A binder to the bacterial DUF1653 domain-containing protein had to cover two kinds of surface at once: strands carrying aromatic and aliphatic side chains, and a helical region where nonpolar residues lay among amides and acids. The chemical problem was to bury the nonpolar groups without leaving the polar ones short of partners.

Target sequence: MREVRQGQFYRHFRNRLYQIVAVAEHSETGEQMVVYQALYGDYRVYVRPYEMFVSEVDHEKYPDVSQKYRFELVEFTRKEDGQENRQETAREDPAEEEVQKKQPVPRTDEMNQVDPVLLEFLDADTLEEKMHILAYNRNRMTEGLLNSIAISLDLVVEKKGIQAQYDEIMNCLGTMERFECNRMR

Starting 66-residue minibinder: QRRLFPGPALFRFGVPFPDGTRLSFLYYADGQVLVVVSRGDDDELYPLTRREARRFFRRFVRRARR

Co-folded model of the target and the binder:
Amino acid sequence: MREVRQGQFYRHFRNRLYQIVAVAEHSETGEQMVVYQALYGDYRVYVRPYEMFVSEVDHEKYPDVSQKYRFELVEFTRKEDGQENRQETAREDPAEEEVQKKQPVPRTDEMNQVDPVLLEFLDADTLEEKMHILAYNRNRMTEGLLNSIAISLDLVVEKKGIQAQYDEIMNCLGTMERFECNRMR
Amino acid sequence: QRRLFPGPALFRFGVPFPDGTRLSFLYYADGQVLVVVSRGDDDELYPLTRREARRFFRRFVRRARR
Repeated sequence: MREVRQGQFYRHFRNRLYQIVAVAEHSETGEQMVVYQALYGDYRVYVRPYEMFVSEVDHEKYPDVSQKYRFELVEFTRKEDGQENRQETAREDPAEEEVQKKQPVPRTDEMNQVDPVLLEFLDADTLEEKMHILAYNRNRMTEGLLNSIAISLDLVVEKKGIQAQYDEIMNCLGTMERFECNRMR
Repeated sequence: QRRLFPGPALFRFGVPFPDGTRLSFLYYADGQVLVVVSRGDDDELYPLTRREARRFFRRFVRRARR
């Protein structure tokens, strides 16, 4: 049996991906627990006893499943393999049938459609272009869009409110442009 | 050497496409970005730098525009 460790990625037999956040000990019982994060939906964090996490699929309950273990370790894709489009219809599958009470997240996947402004922002080649996109679309900013933009820039925006978030992001972009960080040295 | 992903992702967002493809971008404390390309039951995991992830996204969007 492979050892479950922080930072590993696992696929549930219903084809959902998870990251191991921690392996912990239950403070009262001493039982090992696996803490893991969903890499889909709202990226929720779950916990499950270690024995249950590493257990095999009950093939009497799931006769059509070919995967041996409920969760199987995932290998990273090599770069030359990463250009291909593959298509399969995925069924949602709860990894949550155990101790964790699961309710479907109230939001649906169609609420996750990307704002065109974010796509344009990500596609821009220069910080100057990115600043222009934000300025041009100032009236259409939402908190969610500004959060997504900050995330894509690796920025932590502490202030609340659209105007405050916008101003902080624009200030950071201007600062970054003045310093011209360049990894091509 | 294999890359390590310390702790949970700090920043997460998804990019759904009309054909059912979904890109997920996961940013980590050590500066790594995991890009996950999901299509039905098939997922491809790309451990990238921030610059590589932005280029990956641009190339993917360009291929999908028409």

All changes were made in the binder, each trial building on the best design so far, called the parent sequence. Structures and outcomes alike came from computation, and none was measured experimentally.

## Trial 1

S24D+D43I+R54V greatly improved predicted binding and became the parent sequence. On the binder's helix, Arg54 had lacked a steady partner, whereas valine rested against target Ser152 and Asp154. Strand residue Ile43 traded a salt bridge with target Arg11 for packing against it, and Asp24 lost serine's faint contact with target Leu39 and Tyr43. The binder also repositioned, so no single change could be credited.

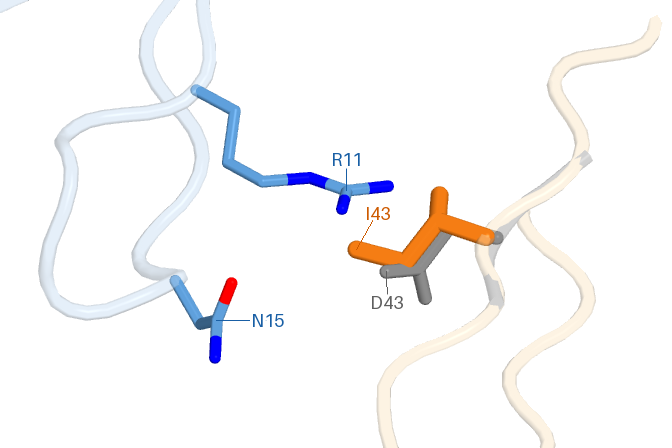
D43I beside target Arg11 and Asn15, with the old binder overlaid on the new pose (old side chain gray, new orange, target blue). Each close-up shows one of several predicted models, with close polar atoms joined by dashes; the description keeps to bonds found in a majority of the models.

## Trial 2

R66D left predicted binding essentially unchanged, and the parent sequence was kept. The binder's terminal arginine had formed a backbone hydrogen bond with target Arg107, while aspartate only grazed target Met111. Neither that bond nor the positive charge appeared important.

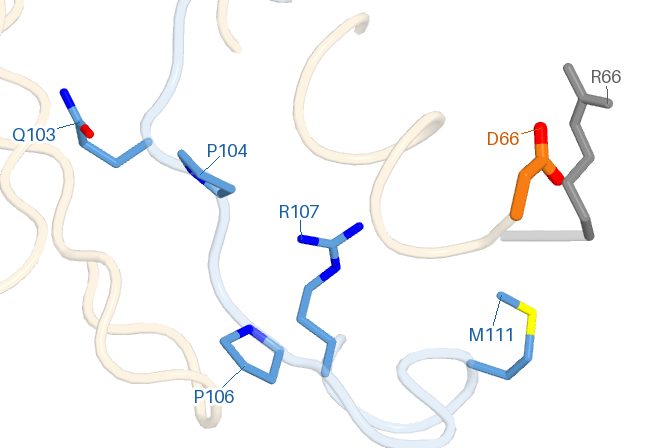
R66D near target Pro106, Arg107 and Met111.

## Trial 3

With L26M+F57P+V61I, predicted affinity fell sharply, and the changes were dropped. Binder Phe57 had lain against target Leu118, Ser148 and Ile151; proline reached only Leu122. Ile61 moved toward target Asp123, and Met26 lost target Leu39 as the binder shifted. Replacing a large aromatic group with a helix-breaking residue was a plausible cause, though it was not tested alone.

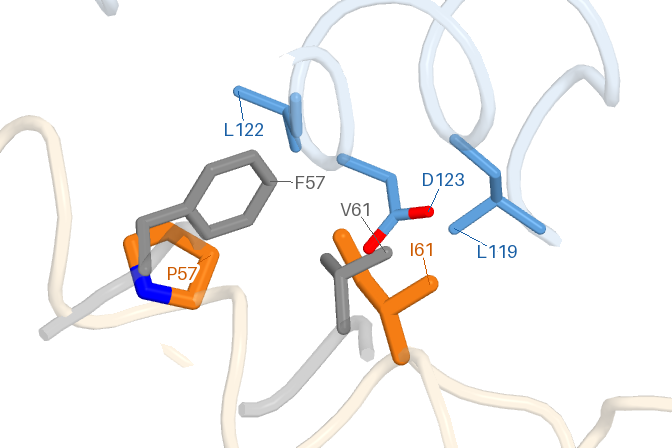
V61I and F57P near target Leu119, Leu122 and Asp123, with the old binder overlaid on the new pose.

## Trial 4

F13I+V15I+R51Y made no appreciable difference to computed binding and was not retained. On the binder's first strand, Phe13 had spanned target Asn147, Ala150, Ile151 and Leu155 to Val157, but isoleucine kept only Asn147 and Ile151. Ile15 pressed more firmly than valine against target Asn147, Ser148 and Ile151, perhaps compensating. Position 51 stayed clear of the target.

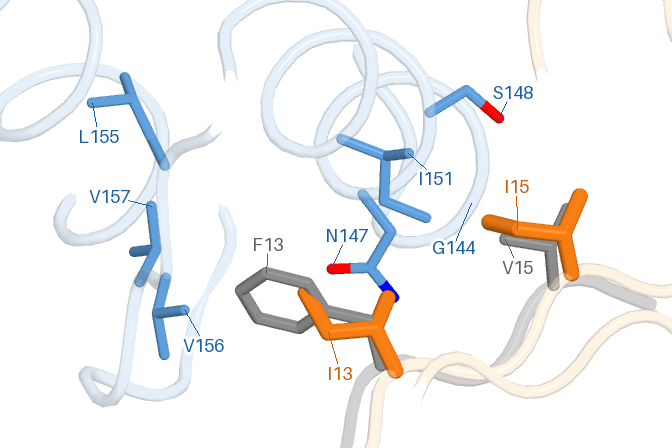
F13I and V15I among target Asn147, Ser148, Ile151 and Val156.

## Trial 5

V54S ranked about level with the parent sequence, which stayed in place. Serine preserved valine's contact with target Asp154 and hydrogen-bonded to the target backbone at Ile151 and Ser152. A small polar side chain thus seemed to serve as well as a small nonpolar one.

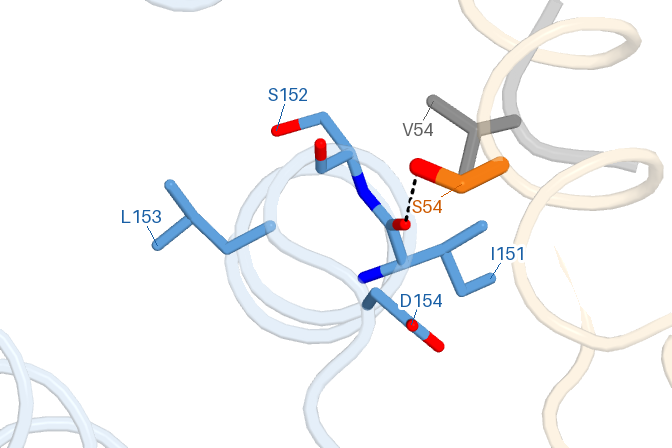
V54S beside target Ile151, Ser152 and Asp154.

## Trial 6

L34Y reduced predicted binding and was discarded. Like leucine, tyrosine at this strand position met target Phe9 and Phe76, but binder Phe5 lost both rings and moved toward target Gln6, Gly7 and Val21. The bulkier side chain probably crowded its neighbour off the aromatic patch.

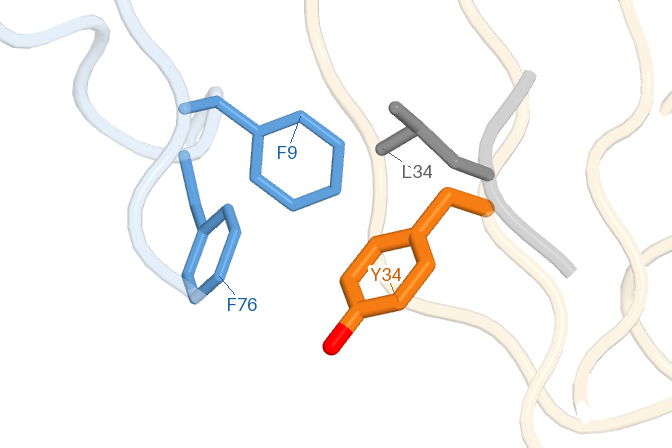
L34Y against target Phe9 and Phe76.

## Trial 7

Computed binding went down with F5A, so the phenylalanine was kept. From the binder's N-terminal loop it had covered target Phe9 and Phe76, whereas alanine merely brushed target Gly7 and Gln19. Backbone hydrogen bonds to target Gln6 and Gln19 also disappeared, suggesting that the ring both buried nonpolar surface and anchored the loop.

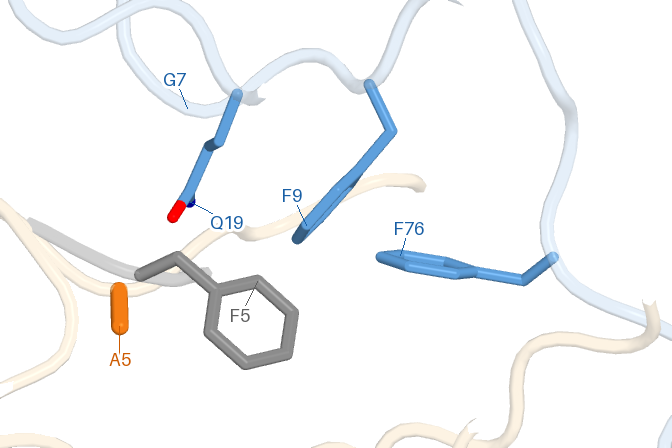
F5A near target Gly7, Phe9, Gln19 and Phe76.

## Trial 8

F5K+F25N+V54A ranked far lower and was rejected. No reliable binding arrangement emerged, so the new contacts could not be read. Binder Phe5 had covered the target's aromatic pair and Phe25 had met target Ile151; making both polar plausibly weakened two separate hydrophobic contacts. The share due to Ala54 was unknown.

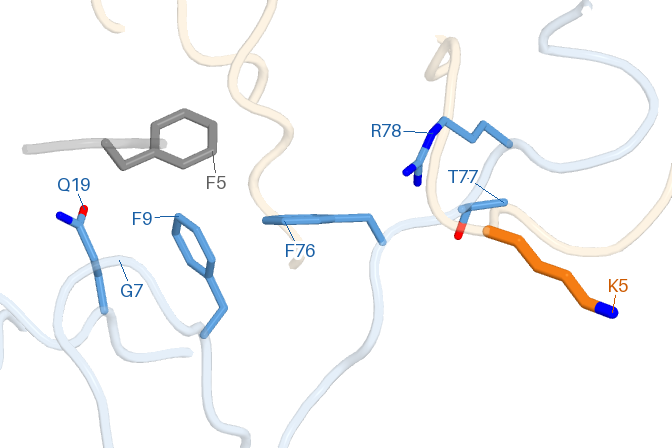
F5K near target Phe9 and Phe76, with the variant overlaid on the earlier design's pose.

## Trial 9

P8A+R12A+F57A caused a large drop in predicted affinity and was not carried forward. Binder Ala8 still touched target Val21. Ala12 stayed against target Tyr43 without arginine's hydrogen bond, and Ala57 lost the ring's hold on target Leu118, Ser148 and Ile151. The binder moved, and its Phe11 left target Val156 and Glu158. The result echoed the earlier replacement of Phe57, again without isolating it.

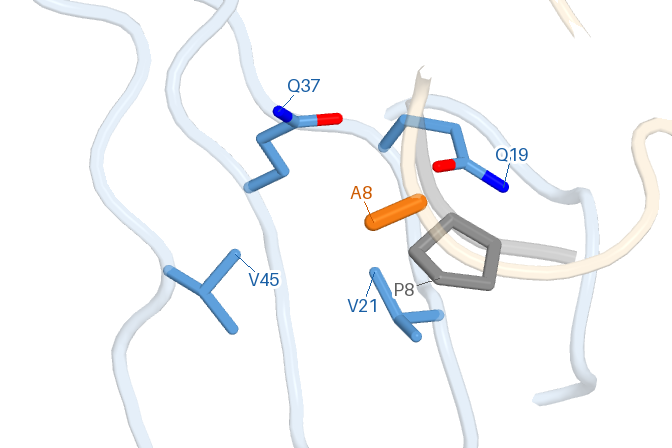
P8A near target Gln19, Val21 and Gln37, with the old binder overlaid on the new pose.

## Trial 10

Predicted binding held roughly steady with Y28N+I43E+R62W, and the parent sequence remained. Binder Glu43 restored a salt bridge to target Arg11, while Asn28 lost tyrosine's hydrogen bond to target Gln19 and Trp62 lost arginine's salt bridge to target Asp123. Either these interactions mattered little, or the gain offset the losses.

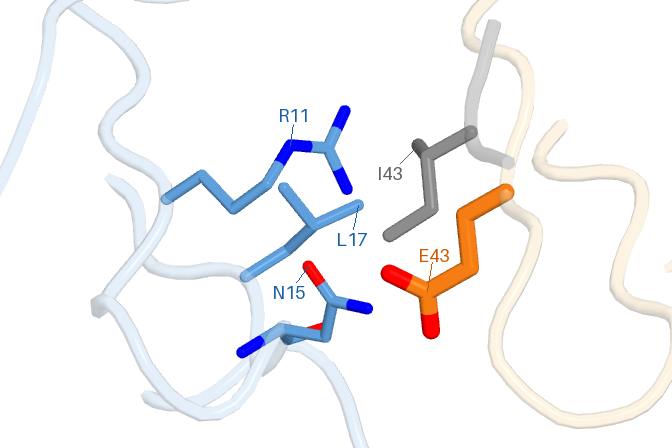
I43E beside target Arg11, Asn15 and Leu17.

## Trial 11

R12T+F17Y+P18E sent computed binding steeply down and was set aside. Binder Thr12 preserved the hydrogen bond to target Tyr43. Tyr17 and Glu18 met target Pro104 and Val105, where the original residues had skimmed Met111, Gln113 and Val114. In the altered pose, binder Phe11 lost target Val156 and Glu158. Removing a proline might have loosened its loop, but the changes were not separated here.

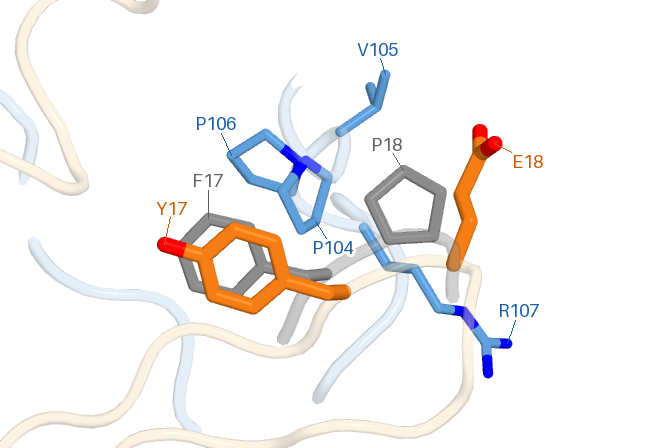
F17Y and P18E near target Pro104 and Val105, with the old binder overlaid on the new pose.

## Trial 12

For Y28F+L34Q+R58L, the ranking scarcely moved, and the changes were not adopted. Binder Phe28 lay against target Gln19 without the hydrogen bond, and Gln34 kept target Phe9 but lost Phe76. On the helix, Leu58 made firmer contact than arginine with target Leu122, which may have balanced those losses as the binder resettled.

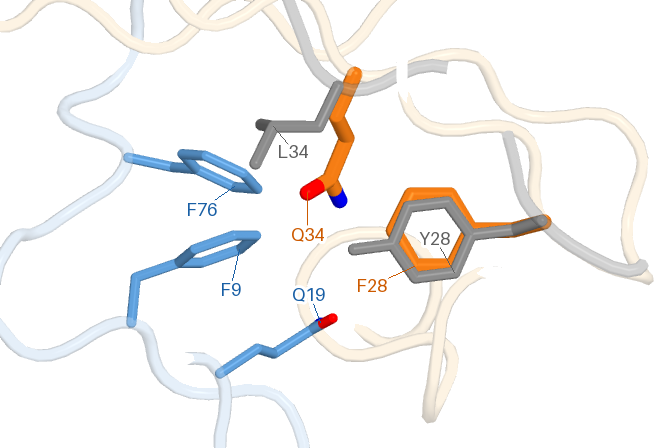
L34Q and Y28F near target Phe9, Gln19 and Phe76.

## Trial 13

F17Y alone had no clear effect on predicted affinity and was not kept. Either ring at the end of this binder strand made only glancing contact with target Val114. The loss in trial 11 therefore more likely involved R12T, P18E or the combination.

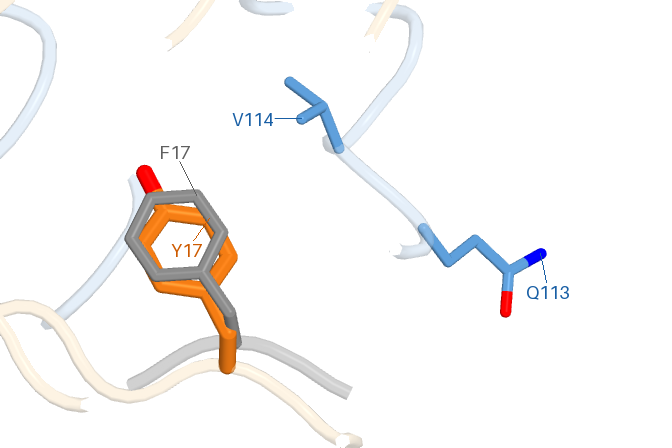
F17Y near target Gln113 and Val114.

## Trial 14

With F13M, predicted affinity rose markedly, and this variant became the parent sequence. Methionine kept the ring's contacts with target Asn147, Ala150, Ile151, Val156 and Val157, giving up Leu155. The contacts alone did not explain the gain. A long, flexible chain may have fitted this site better than a rigid ring, while reaching farther than the branched isoleucine tried earlier.

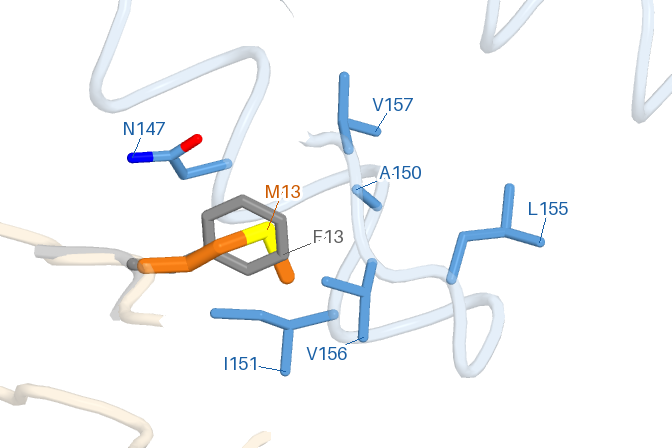
F13M among target Asn147, Ala150, Ile151, Val156 and Val157.

## Trial 15

P8D ranked much lower, so proline was retained. Both residues made only light contact around target Gln19 and Val21, but with aspartate the binder shifted and its Ala9 lost a backbone hydrogen bond to target Gln37. Proline may have held this loop in shape, and a charge beside valine was probably also unfavorable.

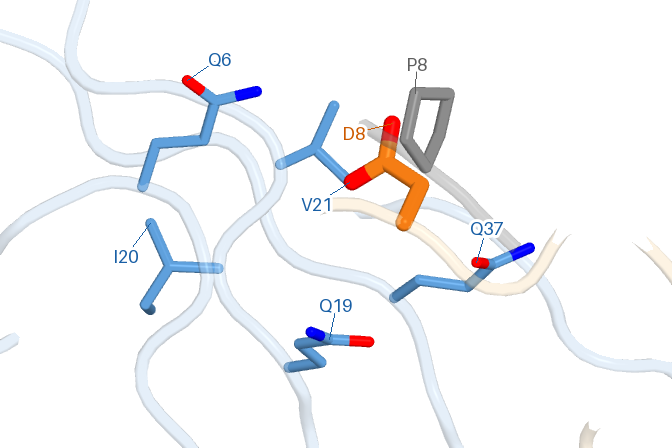
P8D near target Gln19, Ile20, Val21 and Gln37.

## Trial 16

Computed binding was effectively unaltered by A64G, and the parent sequence stood. Near the end of the binder's helix, alanine and glycine each made only marginal contact around target Glu110, suggesting that the methyl group contributed little.

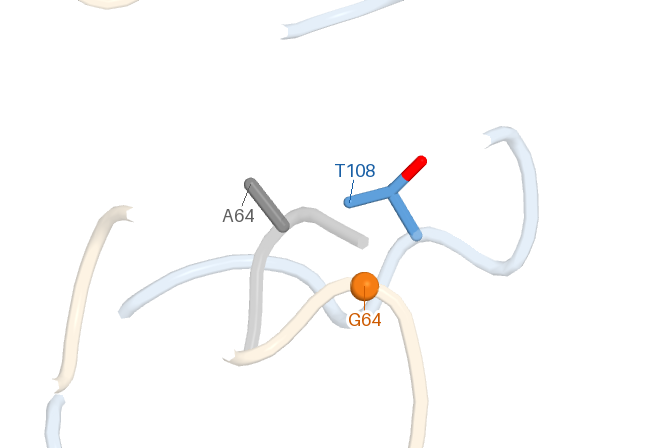
A64G near target Thr108, with the old binder overlaid on the new pose.

## What the predictions favored

The best design came from trial 14 and carried F13M+S24D+D43I+R54V. It ranked far above the starting design, with a confidently predicted interface.

Final sequence: QRRLFPGPALFRMGVPFPDGTRLDFLYYADGQVLVVVSRGDDIELYPLTRREAVRFFRRFVRRARR

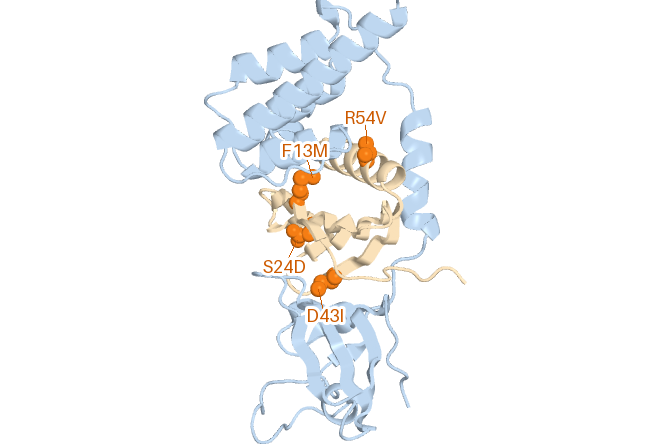
The final complex, with the target pale blue, the binder pale orange and side chains differing from the start as orange spheres.

The predictions favored nonpolar cover on both parts of the site. Target Phe9 and Phe76 were met by an aromatic ring at binder position 5, alongside Leu34 and Leu45; alanine at 5 and tyrosine at 34 each reduced predicted binding. Around target Ile151 and Val156, methionine at binder position 13 was the clearest single gain. Binder Phe25 and Phe57 also appeared worth preserving there, although they were replaced only in combinations.

Polar contacts of the binder included backbone hydrogen bonds from its N-terminal loop to target Gln6, Gln19 and Gln37, backbone pairing of Leu45 with target Thr77, and a salt bridge from Arg50 to target Asp154. Binder position 54 accepted small side chains, either valine or serine, and positions 17, 64 and 66 tolerated the changes tried singly. The predictions argued against aspartate in place of binder Pro8, against crowding the aromatic patch, and against exchanging the interface phenylalanines for small or polar residues.